Scientist: The target is a bacterial putative toxin-antitoxin system toxin component of the PIN family.

Target sequence: MSDSKRFVIDSNLLISRLLLPDSASARAVRCALACGTLLFSKESLTELGQVLQRPKFDRYLTLPERRHFLLLLHRIGQEVVITRRVQACRDPKDDMILEVALNGQAHAIITGDKDLLVLHPYLGVPILTAAQFLETYGSDAAL

Starting minibinder: MSRRDIKDILLDGLFSVNPERWEERLKEFLRKATPEEREIVRRFAEKWASNSNSYIASFGKALLDYLDEVEQ

A model of the two together, with the target as the first chain:
């Protein structure tokens, strides 16, 4: 496969790219797309859709734009089938992120969630902030 | 404009919720672009056109078609 790296990015970071295009979160998402493939599961994509339906996004994104974002992620990313489950986090939604990473053999998880960050490294998978991810992968080897 | 800045413009298009607005921005950039800058865009587009993901490949091919139209 020509895409050598695989990354899991939490929903809040993905949404931050849309709202704050010059942020560290936005740069991290661009870097992940440049270096490899975004992983998701049916469950994590459903959760992202639920987060995007929150009324606080109404002033920033139309409903068609939010639906288009989900379609784009599905088209450009790679779906992971979850066969191995974990119970490592207080919030089951955070276990979802760990499960995608393990079942998809992710090279890193990118998140701002401190409950996930304290687990670094989780079963060999680095869990990094946007800034830490950029330090590791920020040099562009594409082309 | 730097190579990194050009890459960011193109990546924004790949993952844009408003592709018509992005296309307008790309056209404005390319209208003012130097031959070196257009070559950078072409190299990214060629790399993406070879991607195993069909959506990314189609995006790269569309960029190449547009570059060919502009150069005519």
């Amino acid at each position: 496969m020509s895409d050598s790296k695989r990354f899991v990015i939490d929903s809040n970071l993905l949404i931050s790219r849309l709202l704050l295009p010059d942020s560290a979160s936005a740069r991290a998402v661009r870097c992940a797309l440049a270096c490899g493939t975004l992983l998701f599961s049916k469950e994590s994509l459903t959760e992202l859709g639920q987060v995007l339906q929150r009324p606080k996004f109404d002033r920033y994104l139309t409903l068609p734009e939010r639906r288009h974002f989900l379609l784009l992620l599905h088209r450009i990313g790679q779906e992971v089938v979850i066969t191995r489950r974990v119970q490592a986090c207080r919030d089951p939604k955070d276990d979802m992120i760990l499960e995608v990473a393990l079942n998809g053999q992710a090279h890193a998880i990118i998140t701002g969630d401190k409950d996930l960050l304290v687990l670094h490294p989780y079963l060999g998978v680095p869990i990094l902030t946007a800034a830490q991810f950029l330090e590791t992968y920020g040099s562009d080897a594409a082309l | 404009m730097s190579r990194r800045d050009i890459k960011d413009i193109l990546l924004d298009g790949l993952f844009s919720v408003n592709p018509e607005r992005w296309e307008e921005r790309l056209k404005e950039f390319l209208r003012k672009a130097t031959p070196e800058e257009r070559e950078i865009v072409r190299r990214f587009a060629e790399k993406w056109a070879s991607n195993s993901n069909s959506y990314i490949a189609s995006f790269g091919k569309a960029l190449l078609d547009y570059l060919d139209e502009v150069e005519q």

Colleague: The structures and binding outcomes here all come from a computer model of the interface, not from measurement.

Scientist: What does p.Val17Ile do in the binder?

Colleague: Val17 sits in a loop, against the target's Leu18, Glu65 and Phe69. Predicted affinity is essentially unchanged. Isoleucine keeps those contacts and also reaches the target's His68, so there seems to be room for an extra carbon but little to gain. The starting design remains the template, the best design so far.

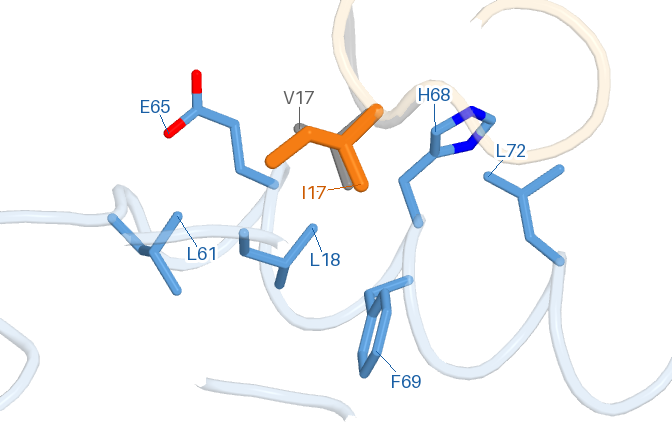
Binder p.Val17Ile near target Leu18, Glu65, His68 and Phe69, with the old side chain gray, the new one orange and target residues blue. These views use one predicted model apiece and draw its polar contacts as dashes; the text follows the consensus of the predictions, so the two can differ.

Scientist: How about p.Phe15Glu + p.Ile40Thr + p.Asn53Asp?

Colleague: Loop residue Phe15 makes a backbone hydrogen bond to the target's Arg17 and nestles among its Val29, Leu33, Phe69, Leu72, Leu73 and Ile76. Asn53, in another loop, hydrogen-bonds to the backbone of target Arg75. Ile40 in helix 3 has no stable target contact. The modelled interface deteriorates sharply, leaving no reliable placement. Burying a carboxylate in a hydrophobic patch is a plausible cause, though the mutations cannot be separated.

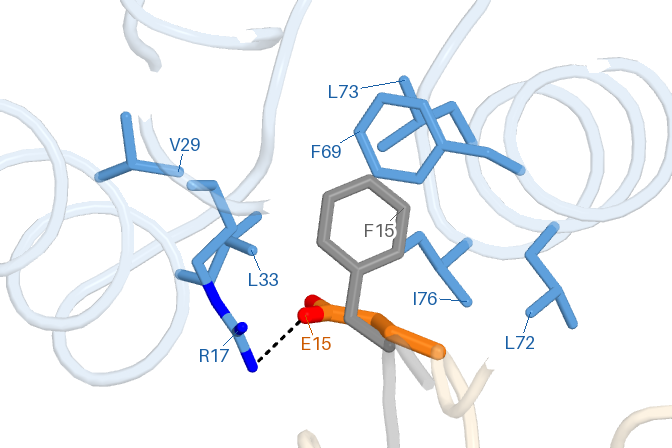
Binder p.Phe15Glu among target Arg17, Leu33, Phe69 and Ile76.

Scientist: And p.Ile40Leu + p.Asn51Leu + p.Asn53Arg?

Colleague: Neither Ile40 nor loop residue Asn51 consistently touches the target, whereas Asn53 has that bond to target Arg75. This mutant is predicted to impair binding severely, and its position is uncertain. Suspicion falls on Arg53, which is long for the original bond and brings positive charge toward a target arginine.

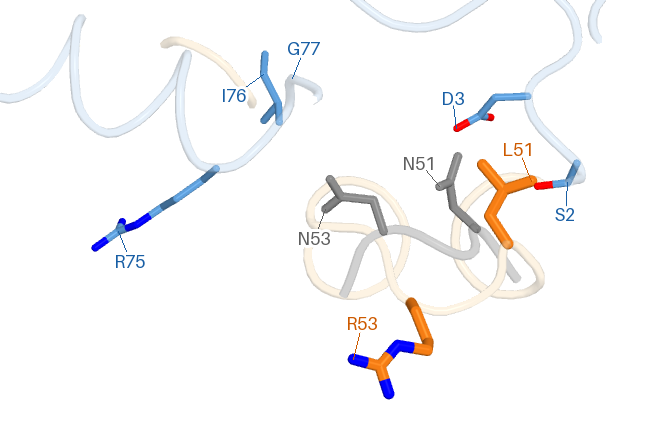
Binder p.Asn53Arg + p.Asn51Leu overlaid on the template's pose, near target Arg75, Ile76 and Gly77.

Scientist: What happens with p.Lys7Tyr + p.Phe15Tyr + p.Ile56Phe?

Colleague: Lys7 in helix 1 rests on target Ala34 and forms a salt bridge with target Asp140. Phe15 occupies the hydrophobic patch, and Ile56 in helix 4 grazes target Ile76. Predicted affinity decreases greatly, with no dependable new contacts. The Tyr15 hydroxyl may lack a partner in the patch, but the missing lysine charge or added bulk could also matter.

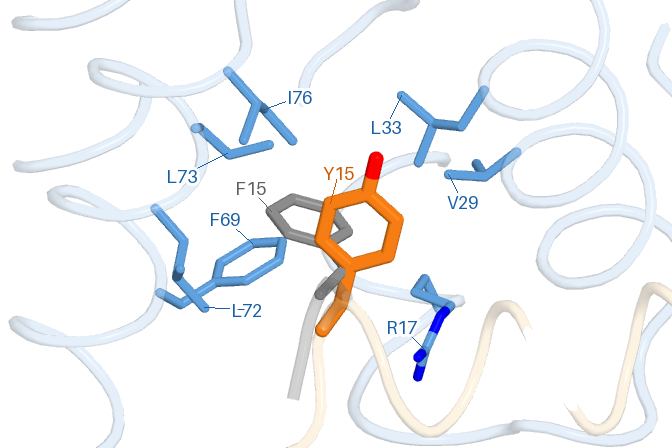
Binder p.Phe15Tyr with target Val29, Leu33, Phe69 and Leu73.

Scientist: What about p.Leu11Val alone?

Colleague: Leu11, on helix 1, lies against the target's Arg30, Leu33 and Ala34. Predicted binding holds about level, so the template stays. Valine touches the same residues, suggesting that a smaller hydrophobic side chain suffices. Binder Arg4 also gains a salt bridge to target Asp140, and binder Asp12 settles against target Arg30, without net benefit.

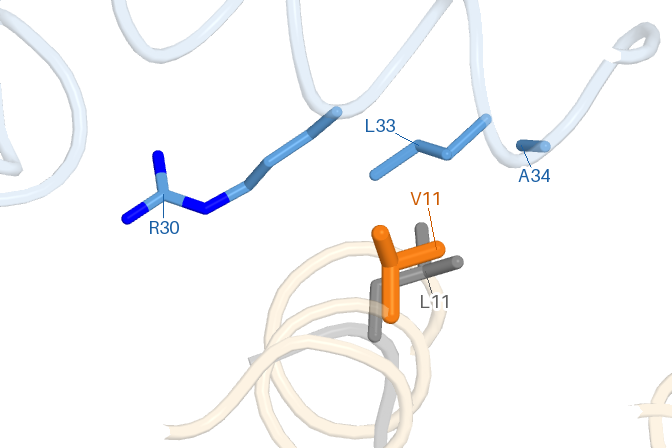
Binder p.Leu11Val beside target Arg30, Leu33 and Ala34.

Scientist: And p.Asn53Leu alone?

Colleague: This replaces the amide that bonds to the backbone of target Arg75. It is predicted to diminish binding drastically, and no clear binding mode emerges. Leucine is similar in size but its side chain cannot hydrogen-bond, so that polar link probably anchors the loop. This may also help explain the earlier mutants involving Asn53.

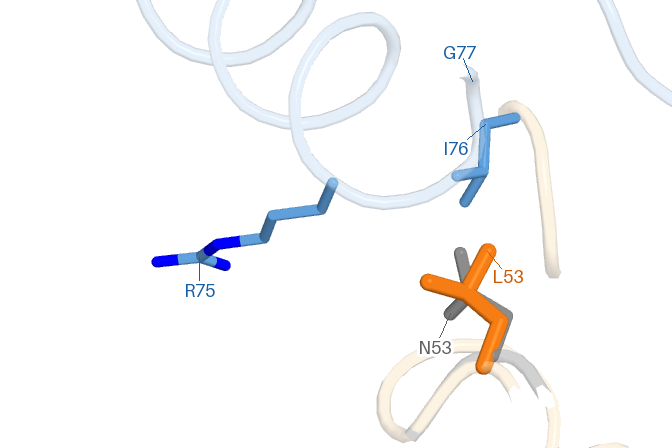
Binder p.Asn53Leu superimposed on the template's pose, with target Arg75, Ile76 and Gly77.

Scientist: How does p.Asp8Trp + p.Phe15Lys + p.Lys47Phe fare?

Colleague: Asp8 in helix 1 leans on target Arg30, Phe15 fills the patch, and Lys47 in helix 3 brushes target Leu143. The modelled interface deteriorates badly, and the binder cannot be placed with confidence. Lysine's charged tip probably suits the patch no better than glutamate does, although the two new rings may contribute.

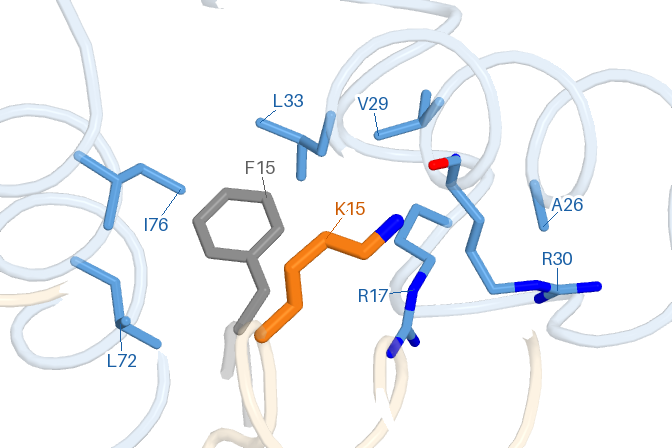
Binder p.Phe15Lys near target Arg17, Val29, Leu33 and Ile76.

Scientist: What of p.Arg3Gln + p.Asp8Glu + p.Leu14Arg?

Colleague: All are in helix 1: Arg3 skims the target's Asp140, Asp8 meets its Arg30, and Leu14 presses on its Ile76. Predicted affinity decreases steeply, without a trustworthy arrangement to inspect. One likely cost is replacing a hydrophobic partner of target Ile76 with a charged one.

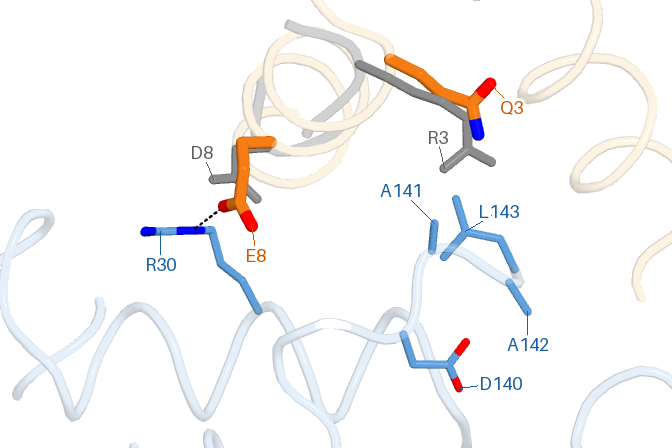
Binder p.Asp8Glu + p.Arg3Gln with target Arg30, Asp140 and Leu143.

Scientist: What does p.Leu11His give?

Colleague: Leu11 again starts against target Arg30, Leu33 and Ala34. Histidine is predicted to impair binding, plainly though not drastically, and its contacts are unresolved. Since valine is tolerated, the polar, flat ring seems a poor match for a site that accepts aliphatic side chains.

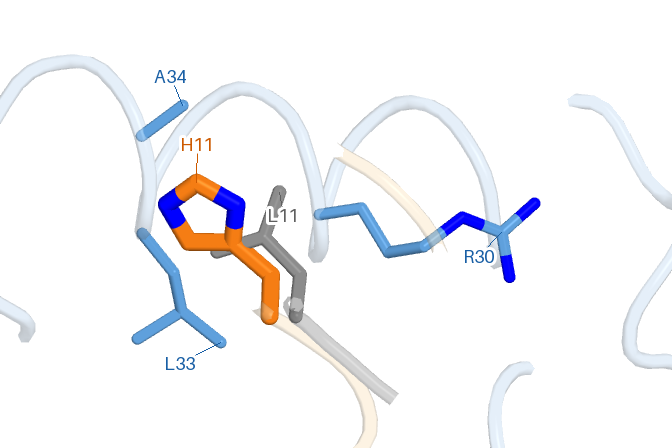
Binder p.Leu11His next to target Arg30, Leu33 and Ala34.

Scientist: And p.Phe15Gln + p.Phe44Leu + p.Asn53Asp?

Colleague: Phe15 sits in the patch, Phe44 in helix 3 contacts target Leu143, and Asn53 bonds to target Arg75. The combination is predicted to diminish binding greatly, with no settled pose. Glutamine would put a polar amide among hydrophobic residues, and aspartate cannot donate a hydrogen bond as asparagine can. Either could be responsible, as could the smaller Leu44.

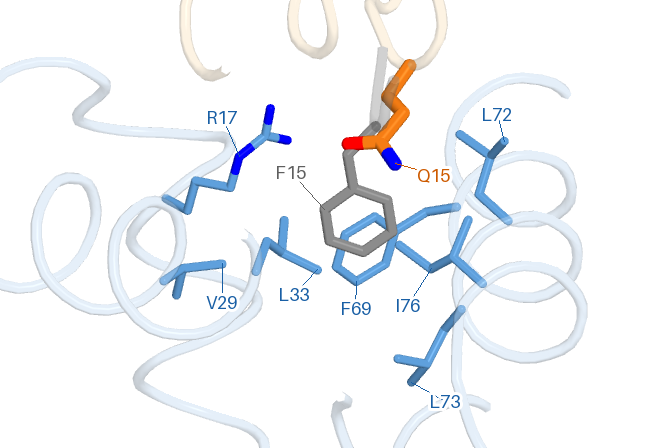
Binder p.Phe15Gln overlaid on the template's pose, among target Leu33, Phe69, Leu72 and Ile76.

Scientist: What comes of p.Asp12Glu + p.Ser16Ala + p.Pro19Ala?

Colleague: Asp12 in helix 1 forms salt bridges with target Arg17 and Arg30. Loop residue Ser16 has a backbone hydrogen bond to target His68, which Pro19 in helix 2 just reaches. The modelled interface deteriorates markedly, leaving no reliable contacts to explain why. Perhaps the longer glutamate misplaces its charge, or the alanines alter the loop's shape.

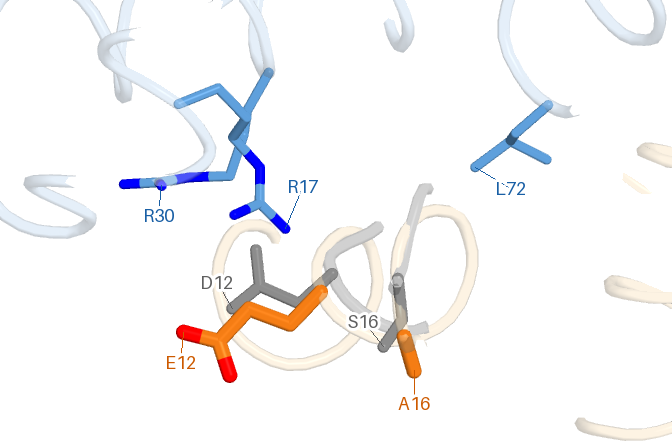
Binder p.Asp12Glu + p.Ser16Ala with target Arg17, Arg30 and Leu72.

Scientist: And p.Asp12Glu + p.Phe15Val + p.Phe44His?

Colleague: The original residues engage the target's two arginines, its hydrophobic patch and its Leu143, respectively. Predicted affinity decreases sharply, and the binding geometry is uncertain. Valine is hydrophobic but may be too short for the patch. However, p.Asp12Glu recurs here and His44 adds polarity, so the cause stays open.

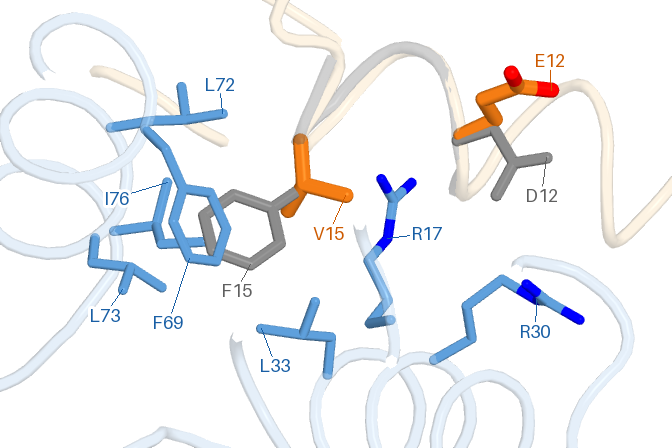
Binder p.Phe15Val + p.Asp12Glu near target Arg17, Arg30, Leu33 and Phe69.

Scientist: What does p.Phe44Trp do?

Colleague: Phe44 reaches from helix 3 to target Leu143. This mutation is predicted to improve binding, and the mutant becomes the template. Tryptophan keeps that contact and adds target Ala34, whose backbone now also hydrogen-bonds with binder Lys47. The larger ring probably covers nonpolar surface that phenylalanine leaves open.

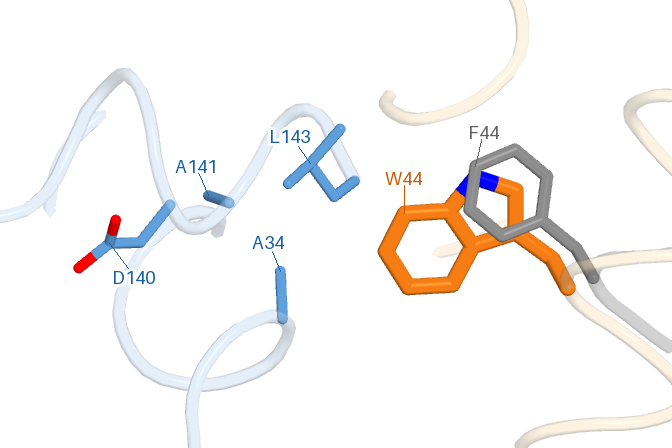
Binder p.Phe44Trp with target Ala34, Asp140, Ala141 and Leu143.

Scientist: On that template, what about p.Arg4Glu + p.Asp8Arg + p.Phe15Met?

Colleague: Arg4 in helix 1 lies near the like-charged target Arg27, Asp8 rests on target Arg30, and Phe15 occupies the patch. Predicted affinity increases, and all three mutations carry forward. Met15 keeps the backbone bond to target Arg17 and touches target Leu33, Phe69, Leu73 and Ile76, plausibly because it is long, flexible and nonpolar. Glu4 has no lasting contact but may relieve repulsion. Arg8 forms a salt bridge with target Asp22, though it lies against the positive target Arg30. No single mutation can take the credit.

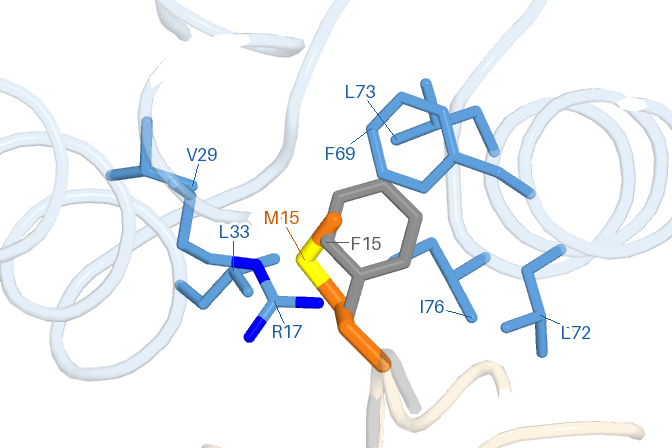
Binder p.Phe15Met among target Arg17, Leu33, Phe69, Leu73 and Ile76.

Scientist: And p.Arg3Gln by itself?

Colleague: In this template, Arg3 only grazes target Leu143. The modelled interface is about as good as before, and the template is retained. Gln3 makes no persistent contact, so the position looks peripheral. That hints that the earlier loss involving p.Arg3Gln comes from its companion mutations.

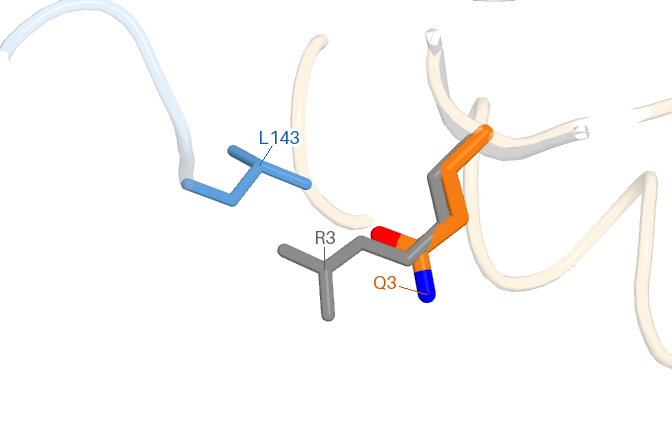
Binder p.Arg3Gln near target Leu143.

Scientist: How about p.Lys7Gln + p.Arg8Asp + p.Ile56Ala?

Colleague: Lys7 now hydrogen-bonds to the backbone of target Ala141, Arg8 pairs with target Asp22 beside target Arg30, and Ile56 rests on target Ile76. The set is predicted to boost binding and becomes the template. Gln7 preserves the hydrogen bond, and the restored Asp8 touches target Arg30 but gives up the salt bridge. Ala56 hardly reaches target Ile76, while binder Leu14 gains contact there and Met15 adds target Leu72. Less positive charge near target Arg30 may help, or alanine may let its neighbours settle closer.

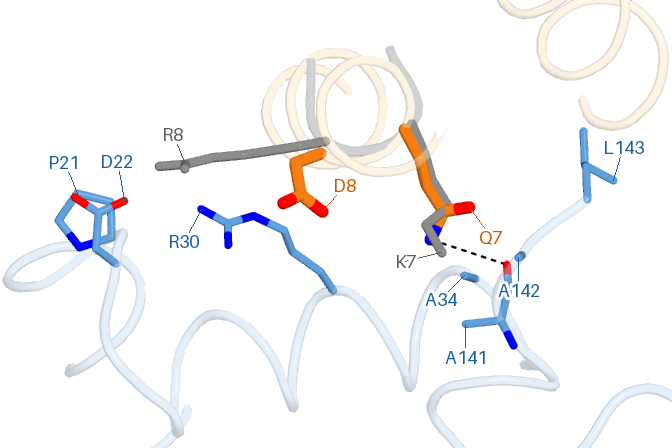
Binder p.Arg8Asp + p.Lys7Gln with target Asp22, Arg30, Ala34 and Ala141.

Scientist: What happens with p.Asp8Asn + p.Asn53Leu + p.Ala56Ile?

Colleague: Asp8 contacts target Arg30. Asn53 bonds to target Arg75 and lies against target Ile76, which Ala56 skims. The mutant is predicted to impair binding severely, so the template stands. Asn8 still meets target Arg30 and Ile56 regains target Ile76, but Leu53 only brushes the target. Binder Met15 loses target Leu72, and target His68 loses its bond to Val17 and contact with Pro19, gaining a backbone bond with Ser16. The missing Asn53 hydrogen bond is the likeliest cause, given the effect of p.Asn53Leu alone.

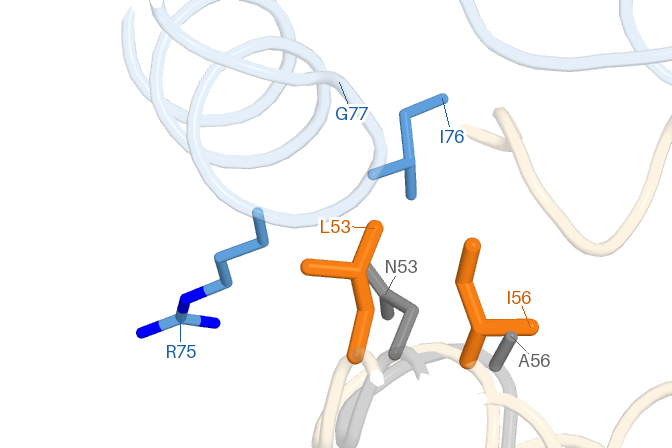
Binder p.Asn53Leu + p.Ala56Ile beside target Arg75, Ile76 and Gly77.

Scientist: Which design is best overall?

Colleague: It carries p.Arg4Glu + p.Lys7Gln + p.Phe15Met + p.Phe44Trp + p.Ile56Ala. Its interface is confidently modelled, and its predicted binding is far better than the starting design's.

Final sequence: MSREDIQDILLDGLMSVNPERWEERLKEFLRKATPEEREIVRRWAEKWASNSNSYAASFGKALLDYLDEVEQ

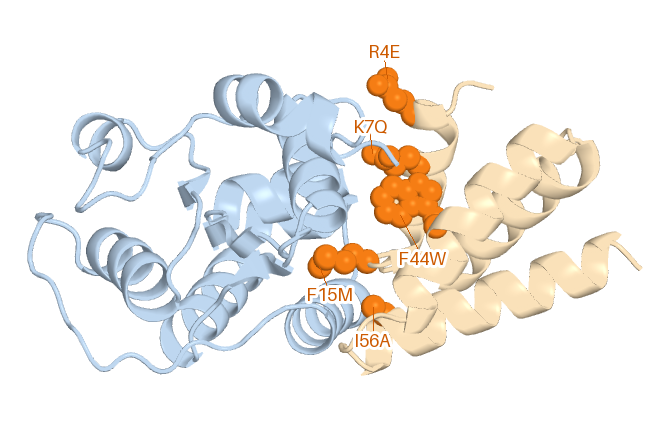
The final complex, with the target pale blue, the binder pale orange and side chains that differ from the start as orange spheres.

Scientist: So what does this target want from a binder?

Colleague: The predictions favor nonpolar cover for its hydrophobic patch: methionine or phenylalanine at binder position 15, flanked by Leu14, leucine or valine at 11, and valine or isoleucine at 17. Binder Tyr55 also lies on target Leu72, Arg75 and Ile76, though no mutant tests it. Tryptophan is preferred at 44, spanning target Ala34 and Leu143.

Around that core, they favor hydrogen bonds to the target's backbone, most clearly from Asn53, with Gln7 and Lys47 supplying others. Asp12 pairs with target Arg30. A less positive helix 1 and a small residue at 56 may help, but that evidence comes from combined mutations.

The predictions argue against leucine at 53 and histidine at 11. More tentatively, they disfavor charged, polar or short side chains at 15, charge at 14 or 53, and changing Asp12, Ser16 and Pro19 together.